Q: What is the target?

A: GpW, a small protein from a family known for joining bacteriophage heads to tails.

Q: Here are the sequences, with the antibody's heavy and light chains each numbered sequentially.

Target: MDPTVLAWALAQPAGTRAAVLAAAFTGGTTRVTFDGRTVEYRSLDELGRALSVLHTAENAAARRPSVTFASFSREGSR

Starting antibody Fv: VH: EVQLVESGGNLVQPGGSLRLSCEVSGFTFSKSSMSWVRQAPGQGLEWLSIIFGNGQTFYAESVKDRFTISRPDSKNTLYLQMNSLRAEDTGTYFCARVDFKPGSGMDVWGQGTTVTVSS VL: DIQMTQSPSSLSASVGDRVTITCQASQDIRNLLNWYQQKPGKAPKLLIYGASNLHTGVSSKFSGSGSGTHFTLTISSLQPEDIATYYCQQVYSLISSFGGGTKVEIK

Predicted structure:
């Protein structure tokens, strides 16, 4: 587990996906509920990889123009 | 009341070993993250190690492979096993609780226990 | 390895002075920096987390600012009870590190 990814996730506001996954990781639980959905990871290693993917996605979004964020909101099918 | 009390500091010879204890009370220890920090006489703070509730650990390079942090589930006690001790390991050793609300701050500290490594 | 450099290493100021302490990181650590106060003979106390957020119960005389590689801790009006050594800590990695400390004295 990359200590910078975990440190980043633990620093995110309570209730965010990163914070929920990080709390599950540090607590040693592989069953995670977020936004009404439950995901059961096969291992803490798999959960850790999900955190790394989330960190990469957050960094990419943070470095892109605001137009990119508008594109993400179109993905939401509400 | 939240309390951390370190013990086990002693005089040891170079190459020796020592185990420090940190007794925990006043909060749920089993899910908390804990850290060790040391301070040489007249010097600054040095971060040493962290352990999570899942048992995963991280170490400063200066103590990696010589020190082991542990937290047996059946006790409210954090340990630091120190092997191959050197003169530069002399100092006061603090245990601390790490609060992962934003910031990962060490929000509760013990009073410290003193280790002296001398021939 | 993330190196944290504090300056000055020590300072002496008069009661009521505004005191500023700086901390420099060897790489971008975003806002993942904490400040601690250690009074003589005592354990450290958390003052500031996330570069600028006061920890619960800490006086608003303390303030923190900065991001990236340069950070400051400010004491708005120095009082005798503020005699201490102040440390920054990067938490950008769980393999953390402290700055060397800044000793603050009166006069």
């Amino acid at each position: 587990m990359d200590p910078t990814v975990l440190a980043w996730a633990l620093a995110q506001p309570a209730g965010t996906r990163a914070a929920v996954l990080a709390a599950a990781f540090t607590g040693g639980t592989t069953r995670v509920t977020f936004d009404g959905r439950t995901v059961e990871y096969r291992s803490l290693d798999e959960l850790g990889r999900a955190l790394s993917v989330l960190h990469t996605a957050e960094n990419a979004a943070a470095r892109r123009p605001s137009v990119t964020f508008a594109s993400f909101s179109r993905e939401g099918s509400r | 009341e939240v309390q951390l009390v370190e013990s086990g500091g002693n005089l040891v010879q170079p190459g020796g070993s020592l185990r420090l204890s940190c007794e925990v009370s006043g909060f749920t220890f089993s899910k908390s993250s804990m850290s060790w920090v040391r301070q040489a006489p007249g010097q600054g703070l040095e971060w040493l190690s962290i352990i999570f509730g899942n048992g995963q650990t991280f170490y400063a390079e200066s103590v990696k492979d010589r020190f082991t942090i542990s937290r047996p589930d059946s006790k409210n006690t954090l340990y630091l096993q120190m092997n191959s001790l050197r003169a530069e390991d002399t100092g006061t050793y603090f245990c601390a609780r790490v609060d992962f609300k934003p910031g990962s701050g060490m929000d509760v500290w013990g009073q410290g226990t003193t280790v002296t490594v001398s021939s | 390895d993330i190196q944290m450099t504090q300056s000055p290493s020590s300072l002496s100021a008069s009661v009521g002075d505004r005191v500023t302490i700086t901390c420099q990181a060897s790489q971008d650590i975003r806002n993942l920096l904490n400040w601690y106060q250690q009074k003589p003979g005592k354990a450290p106390k958390l003052l500031i987390y996330g570069a600028s957020n006061l920890h619960t119960g800490v006086s608003s005389k303390f303030s923190g600012s900065g991001s990236g590689t340069h950070f400051t801790l400010t004491i708005s009006s120095l009082q005798p009870e503020d005699i201490a050594t102040y440390y920054c800590q990067q938490v950008y990695s769980l393999i953390s590190s402290f700055g060397g400390g800044t000793k603050v004295e009166i006069k």

Where is the site?

A: On helices and adjoining loops in the target's N-terminal portion. Every structure and every gain, loss or tie here is computed rather than measured.

Q: The opening round is light I95P, in CDR-L3. The starting design has no reliable pose, so Ile95 has no assignable contacts. My budget only covers improvements. Does this qualify?

A: It doesn't; predicted binding goes down. The pose remains uncertain, so contacts can't explain why. The starting design stays the baseline, the best so far.

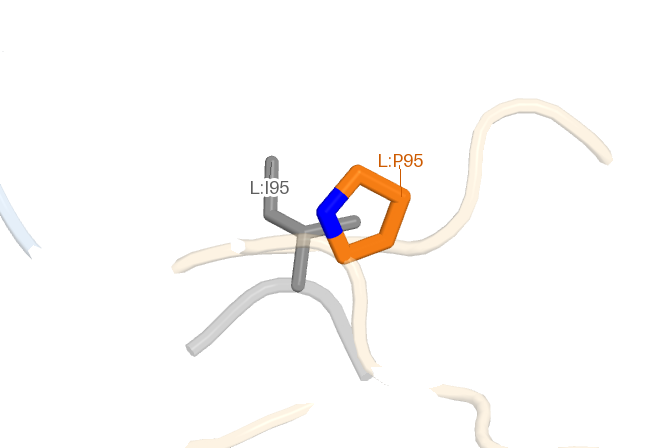
Light I95P, with the old binder overlaid on the new pose and no target residue near enough to draw; close-ups show old side chains gray, new ones orange and target residues blue. Dashes in these pictures mark polar contacts in a single prediction; the text goes by what most predictions agree on, which may be fewer bonds.

Q: Heavy Phe58, in CDR-H2, also lacks assignable contacts. What is your best estimate for F58I?

A: It roughly preserves binding, by this estimate. There is still no trustworthy pose to interpret, and Phe58 stays.

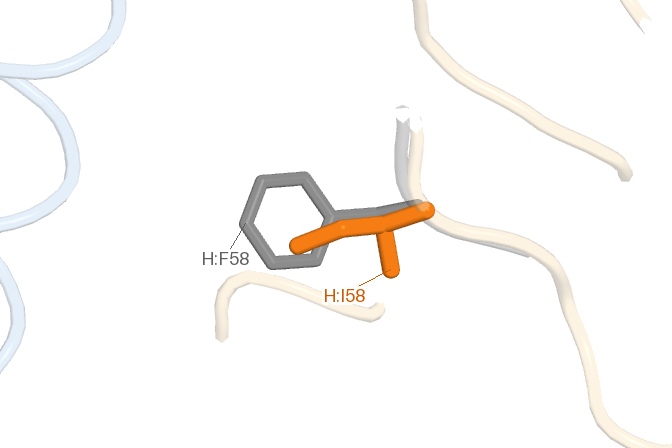
Heavy F58I, with the old binder overlaid on the new pose and no target residue close enough to show.

Q: Can heavy F58W, at that same position, out-bind the baseline?

A: Yes, it is predicted to. A credible pose emerges, with Trp58 against target Pro3. The broad indole probably offers the proline ring more surface than Phe or Ile can. F58W joins the baseline.

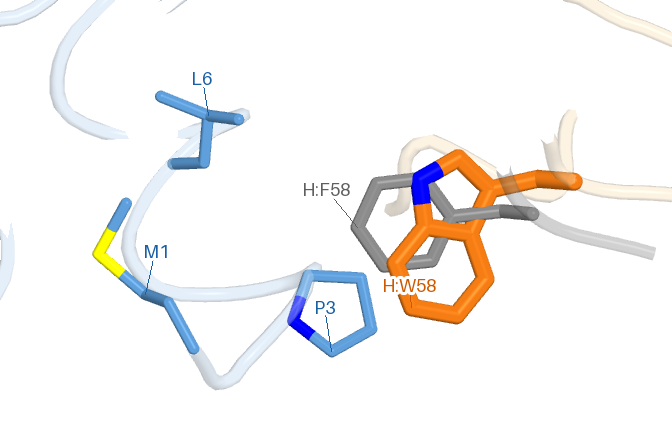
Heavy F58W with target Met1, Pro3 and Leu6.

Q: Heavy Asn54, in CDR-H2, hydrogen-bonds to target Phe25's backbone, rests on Thr26 and shares a backbone hydrogen bond with it. Would ordering N54K give me a better binder?

A: No, about an equivalent one, as modelled. The pose shifts, Lys54 lies against target Gly28 and Leu44, and light Leu94 gains a backbone hydrogen bond with target Pro3. These gains may just offset the lost bonds. Asn54 stays.

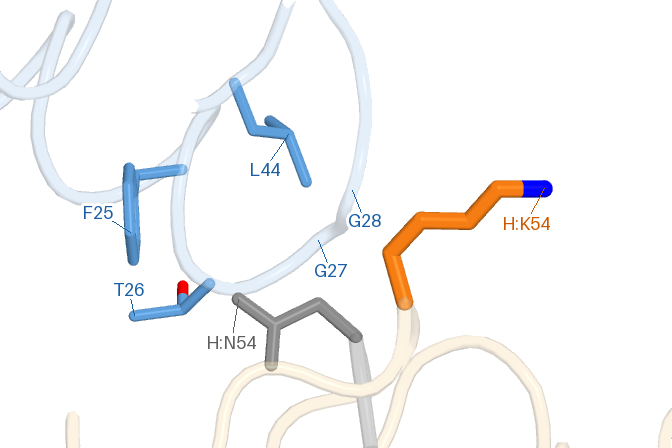
Heavy N54K with target Phe25, Thr26, Gly28 and Leu44.

Q: Does heavy N54G, removing that Asn side chain altogether, improve recognition?

A: Yes, predicted recognition improves. Gly54 keeps the backbone bond to target Thr26. As the pose shifts, heavy Phe52 meets target Phe25, heavy Gln56 hydrogen-bonds to Phe25's backbone, and light Leu94 bonds to target Pro3. That Leu94 bond also appears with Lys, so the likelier explanation is that small, flexible glycine lets CDR-H2 settle more snugly. N54G is carried forward.

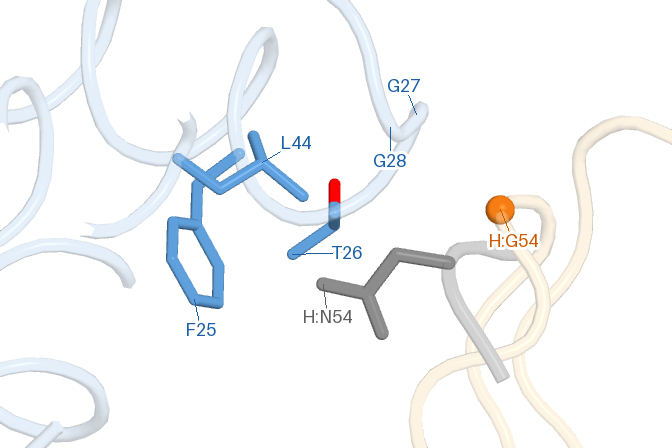
Heavy N54G with target Phe25, Thr26, Gly27 and Gly28.

Q: Heavy Phe52, in CDR-H2, presses on target Leu6, Phe25 and Thr26. Tell me plainly whether F52L helps or harms.

A: It helps greatly, in the prediction. Leu52 holds Phe25 and Thr26 but lets go of Leu6, and heavy Gln56 loses its hydrogen bond. Those losses can't explain a gain; perhaps a compact, branched side chain fits with less strain than a ring. F52L enters the baseline.

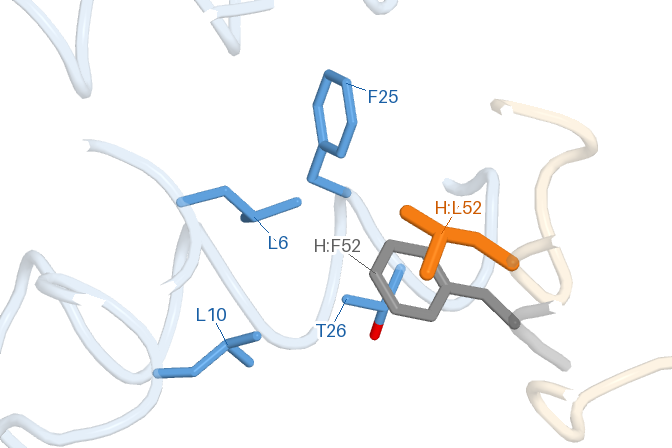
Heavy F52L with target Leu6, Leu10, Phe25 and Thr26.

Q: Light Tyr92, in CDR-L3, leans on target Thr4. Does Y92N earn a place in my budget?

A: It doesn't; computed binding is about flat. Asn92 only grazes Thr4 and Ala7, suggesting that the ring's packing contributes little. Tyr92 stays.

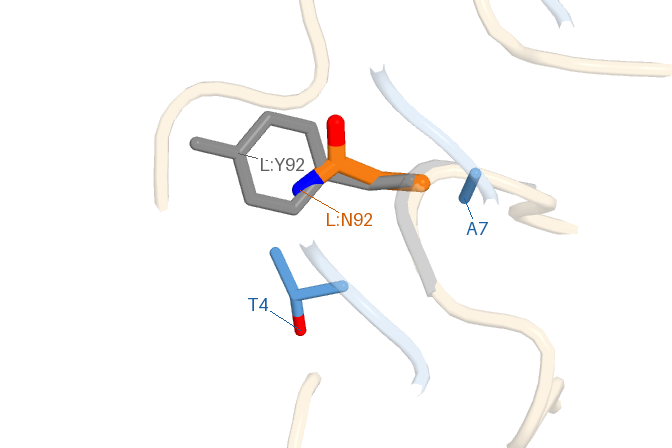
Light Y92N with target Thr4 and Ala7.

Q: Its neighbour, light Ser93, brushes target Pro3, Thr4 and Ala7. Would you estimate that S93R strengthens, weakens or preserves binding?

A: Weakens it sharply, by this estimate. Arg93 just skims Ala7, while heavy Trp58 loses target Met1 and Leu6, and light Tyr92 loses Thr4. The long, charged side chain probably lacks room and pushes the helix away. Ser93 stays.

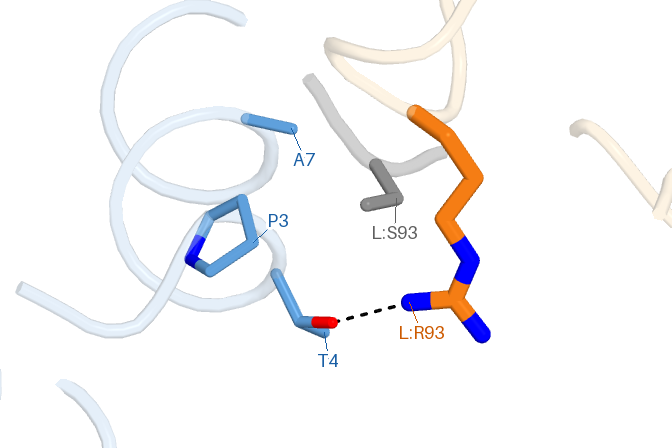
Light S93R with target Pro3, Thr4 and Ala7.

Q: Can light S93L, replacing that same lightly touching serine, out-bind the baseline?

A: No, it is predicted to fall far short. Leu93 grazes target Thr4 and Ala7. Heavy Trp58 loses target Met1, light Tyr92 loses Thr4, and light Leu94 loses its backbone bond to Pro3. Leucine is uncharged, so bulk looks like the problem it shares with arginine. Ser93 is kept.

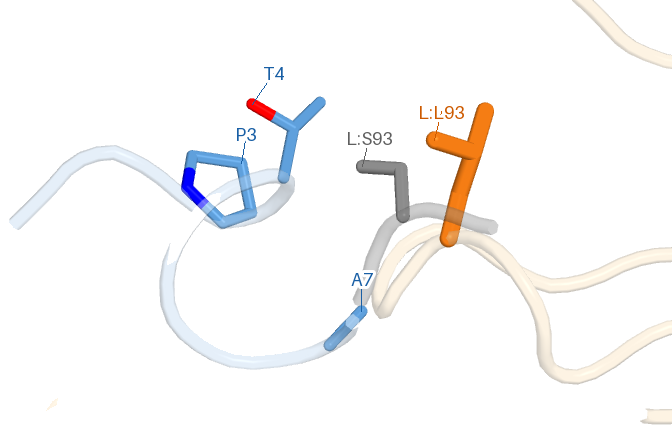
Light S93L with target Pro3, Thr4 and Ala7.

Q: Heavy Leu52 sits against target Phe25 and Thr26. Would ordering L52M get me a better binder?

A: No, a worse one, as modelled. Met52 retains Thr26 but loses Phe25. Though similarly hydrophobic, its unbranched, flexible chain probably fills the space less well. Leu52 remains.

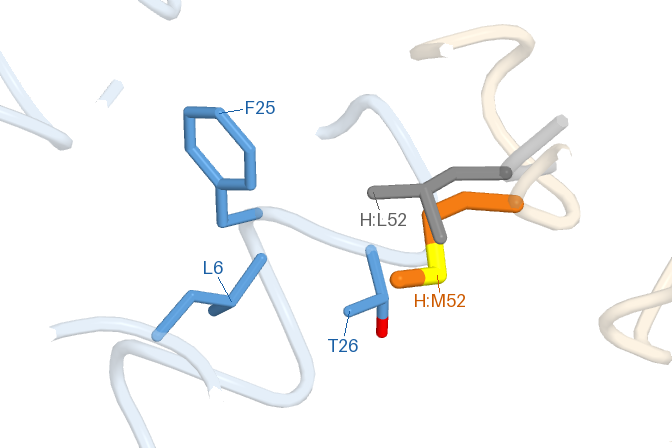
Heavy L52M with target Leu6, Phe25 and Thr26.

Q: Light Leu32, in CDR-L1, packs against target Ala11. Does L32V confer improved recognition?

A: No, predicted recognition worsens considerably. Val32 makes no lasting target contact, and heavy Trp58 loses target Met1. Valine is a carbon shorter and probably can't reach alanine's small methyl group. Leu32 stays.

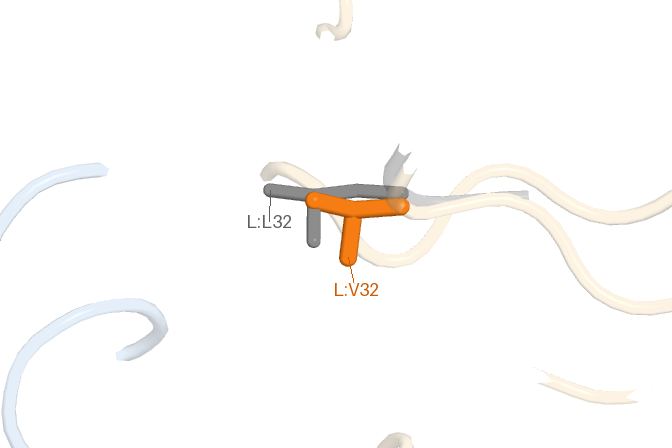
Light L32V, with the old binder overlaid on the new pose and no target residue near enough to draw.

Q: Back to light Tyr92, resting on target Thr4. Does Y92F help or harm?

A: Neither, really, in the prediction. Phe92 rests on Thr4 too, so the hydroxyl seems dispensable. The baseline is unchanged.

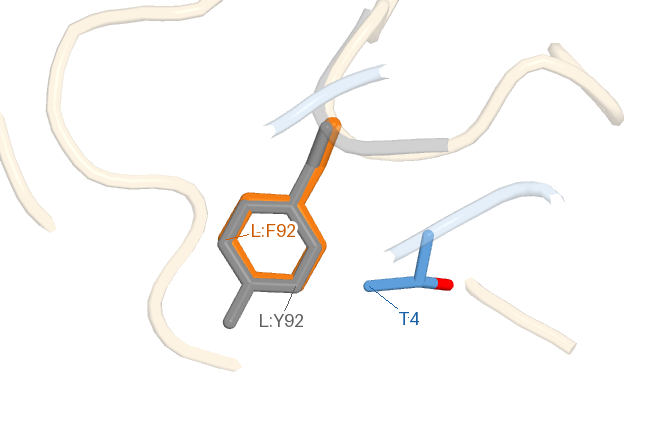
Light Y92F with target Thr4.

Q: Heavy Gly53, in CDR-H2, shares a backbone hydrogen bond with target Thr26. Does G53S qualify as an improvement worth paying for?

A: It doesn't; expected binding stays about level. Ser53 also hydrogen-bonds to Thr26's backbone, apparently trading one bond for a comparable one. Gly53 stays.

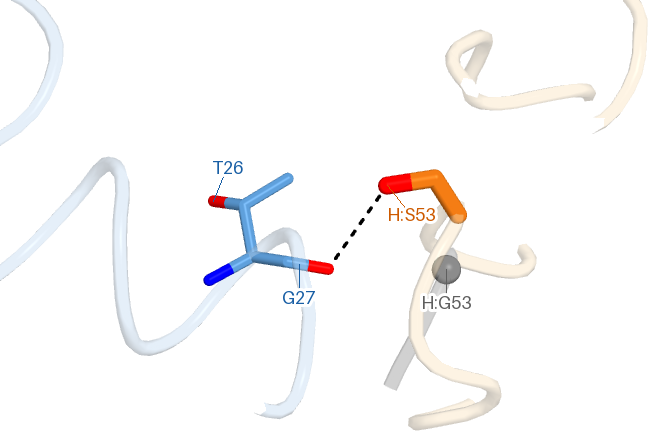
Heavy G53S with target Thr26 and Gly27.

Q: Light Arg30, in CDR-L1, makes glancing contact with target Trp8 and Gln12. What is your estimate for R30H?

A: Binding is about preserved, by this estimate. His30 has no persistent target contact, so arginine's touch at the rim probably adds little. Arg30 is retained.

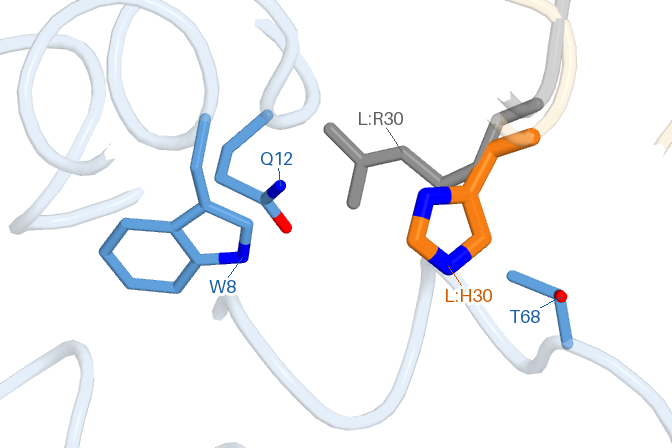
Light R30H with target Trp8, Gln12 and Thr68.

Q: Can heavy L52Y, changing the leucine against target Phe25 and Thr26, out-bind the baseline?

A: No, it falls far short in the prediction, and no reliable pose remains. Contacts therefore can't say why, but a ring plus a polar hydroxyl may crowd a spot where even Phe trails Leu. Leu52 stays.

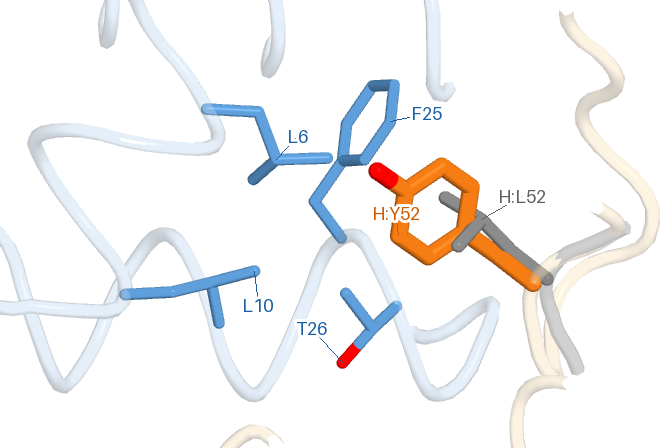
Heavy L52Y with target Leu6, Leu10, Phe25 and Thr26.

Q: Heavy Gln56, in CDR-H2, lies against target Phe25. Would Q56I be a better binder to order?

A: No, roughly an equivalent one, as computed. Ile56 lies against Phe25 as well, suggesting that either side chain supplies enough surface. Gln56 stays.

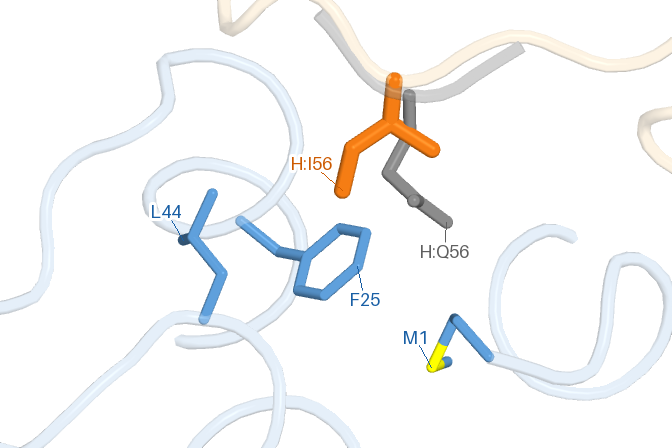
Heavy Q56I with target Met1, Phe25 and Leu44.

Q: Light Ser93 still brushes target Pro3, Thr4 and Ala7. Does S93T improve recognition?

A: No; predicted recognition is essentially unaffected. Thr93 packs against Thr4 and hydrogen-bonds to it, without a clear payoff. Threonine seems small enough to fit where Arg and Leu don't. Ser93 stays.

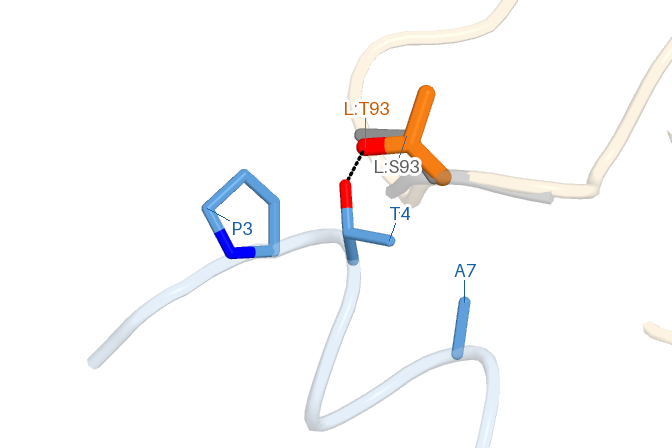
Light S93T with target Pro3, Thr4 and Ala7.

Q: Which design comes out best overall?

A: The one with heavy F58W, N54G and F52L and the original light chain. It has a confidently modelled interface and is predicted to bind far better than the start.

Final antibody Fv: VH: EVQLVESGGNLVQPGGSLRLSCEVSGFTFSKSSMSWVRQAPGQGLEWLSIILGGGQTWYAESVKDRFTISRPDSKNTLYLQMNSLRAEDTGTYFCARVDFKPGSGMDVWGQGTTVTVSS VL: DIQMTQSPSSLSASVGDRVTITCQASQDIRNLLNWYQQKPGKAPKLLIYGASNLHTGVSSKFSGSGSGTHFTLTISSLQPEDIATYYCQQVYSLISSFGGGTKVEIK

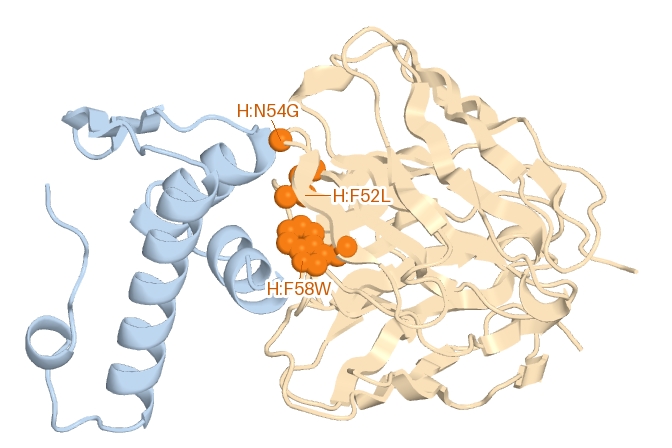
The whole final complex, with the target pale blue, the binder pale orange and the side chains that differ from the start as orange spheres.

Q: So what does this target want from a binder?

A: The predictions favor closely fitted nonpolar side chains supported by backbone hydrogen bonds. On the heavy chain, that means broad Trp58 over target Met1, Pro3 and Leu6, and compact, branched Leu52 against Phe25 and Thr26. Gly53 and Gly54 bond to Thr26's backbone, with glycine preferred at 54 and serine tolerated at 53. Heavy Phe100, in CDR-H3, covers target Leu10 and Thr26, though no swap tests it.

On the light chain, they favor Leu32 reaching target Ala11 and a small Ser or Thr at 93. Light Leu94, also untested, bonds to target Pro3's backbone and packs against Pro3, Leu6 and Ala7, while light Ile95 adds contact with Pro3. Light 30, light 92 and heavy 56 tolerate the swaps tried.

The predictions argue against rings or methionine at heavy 52, bulk at light 93 and shortening light 32. Proline at light 95 is also disfavored, though that result comes from a design without a reliable pose.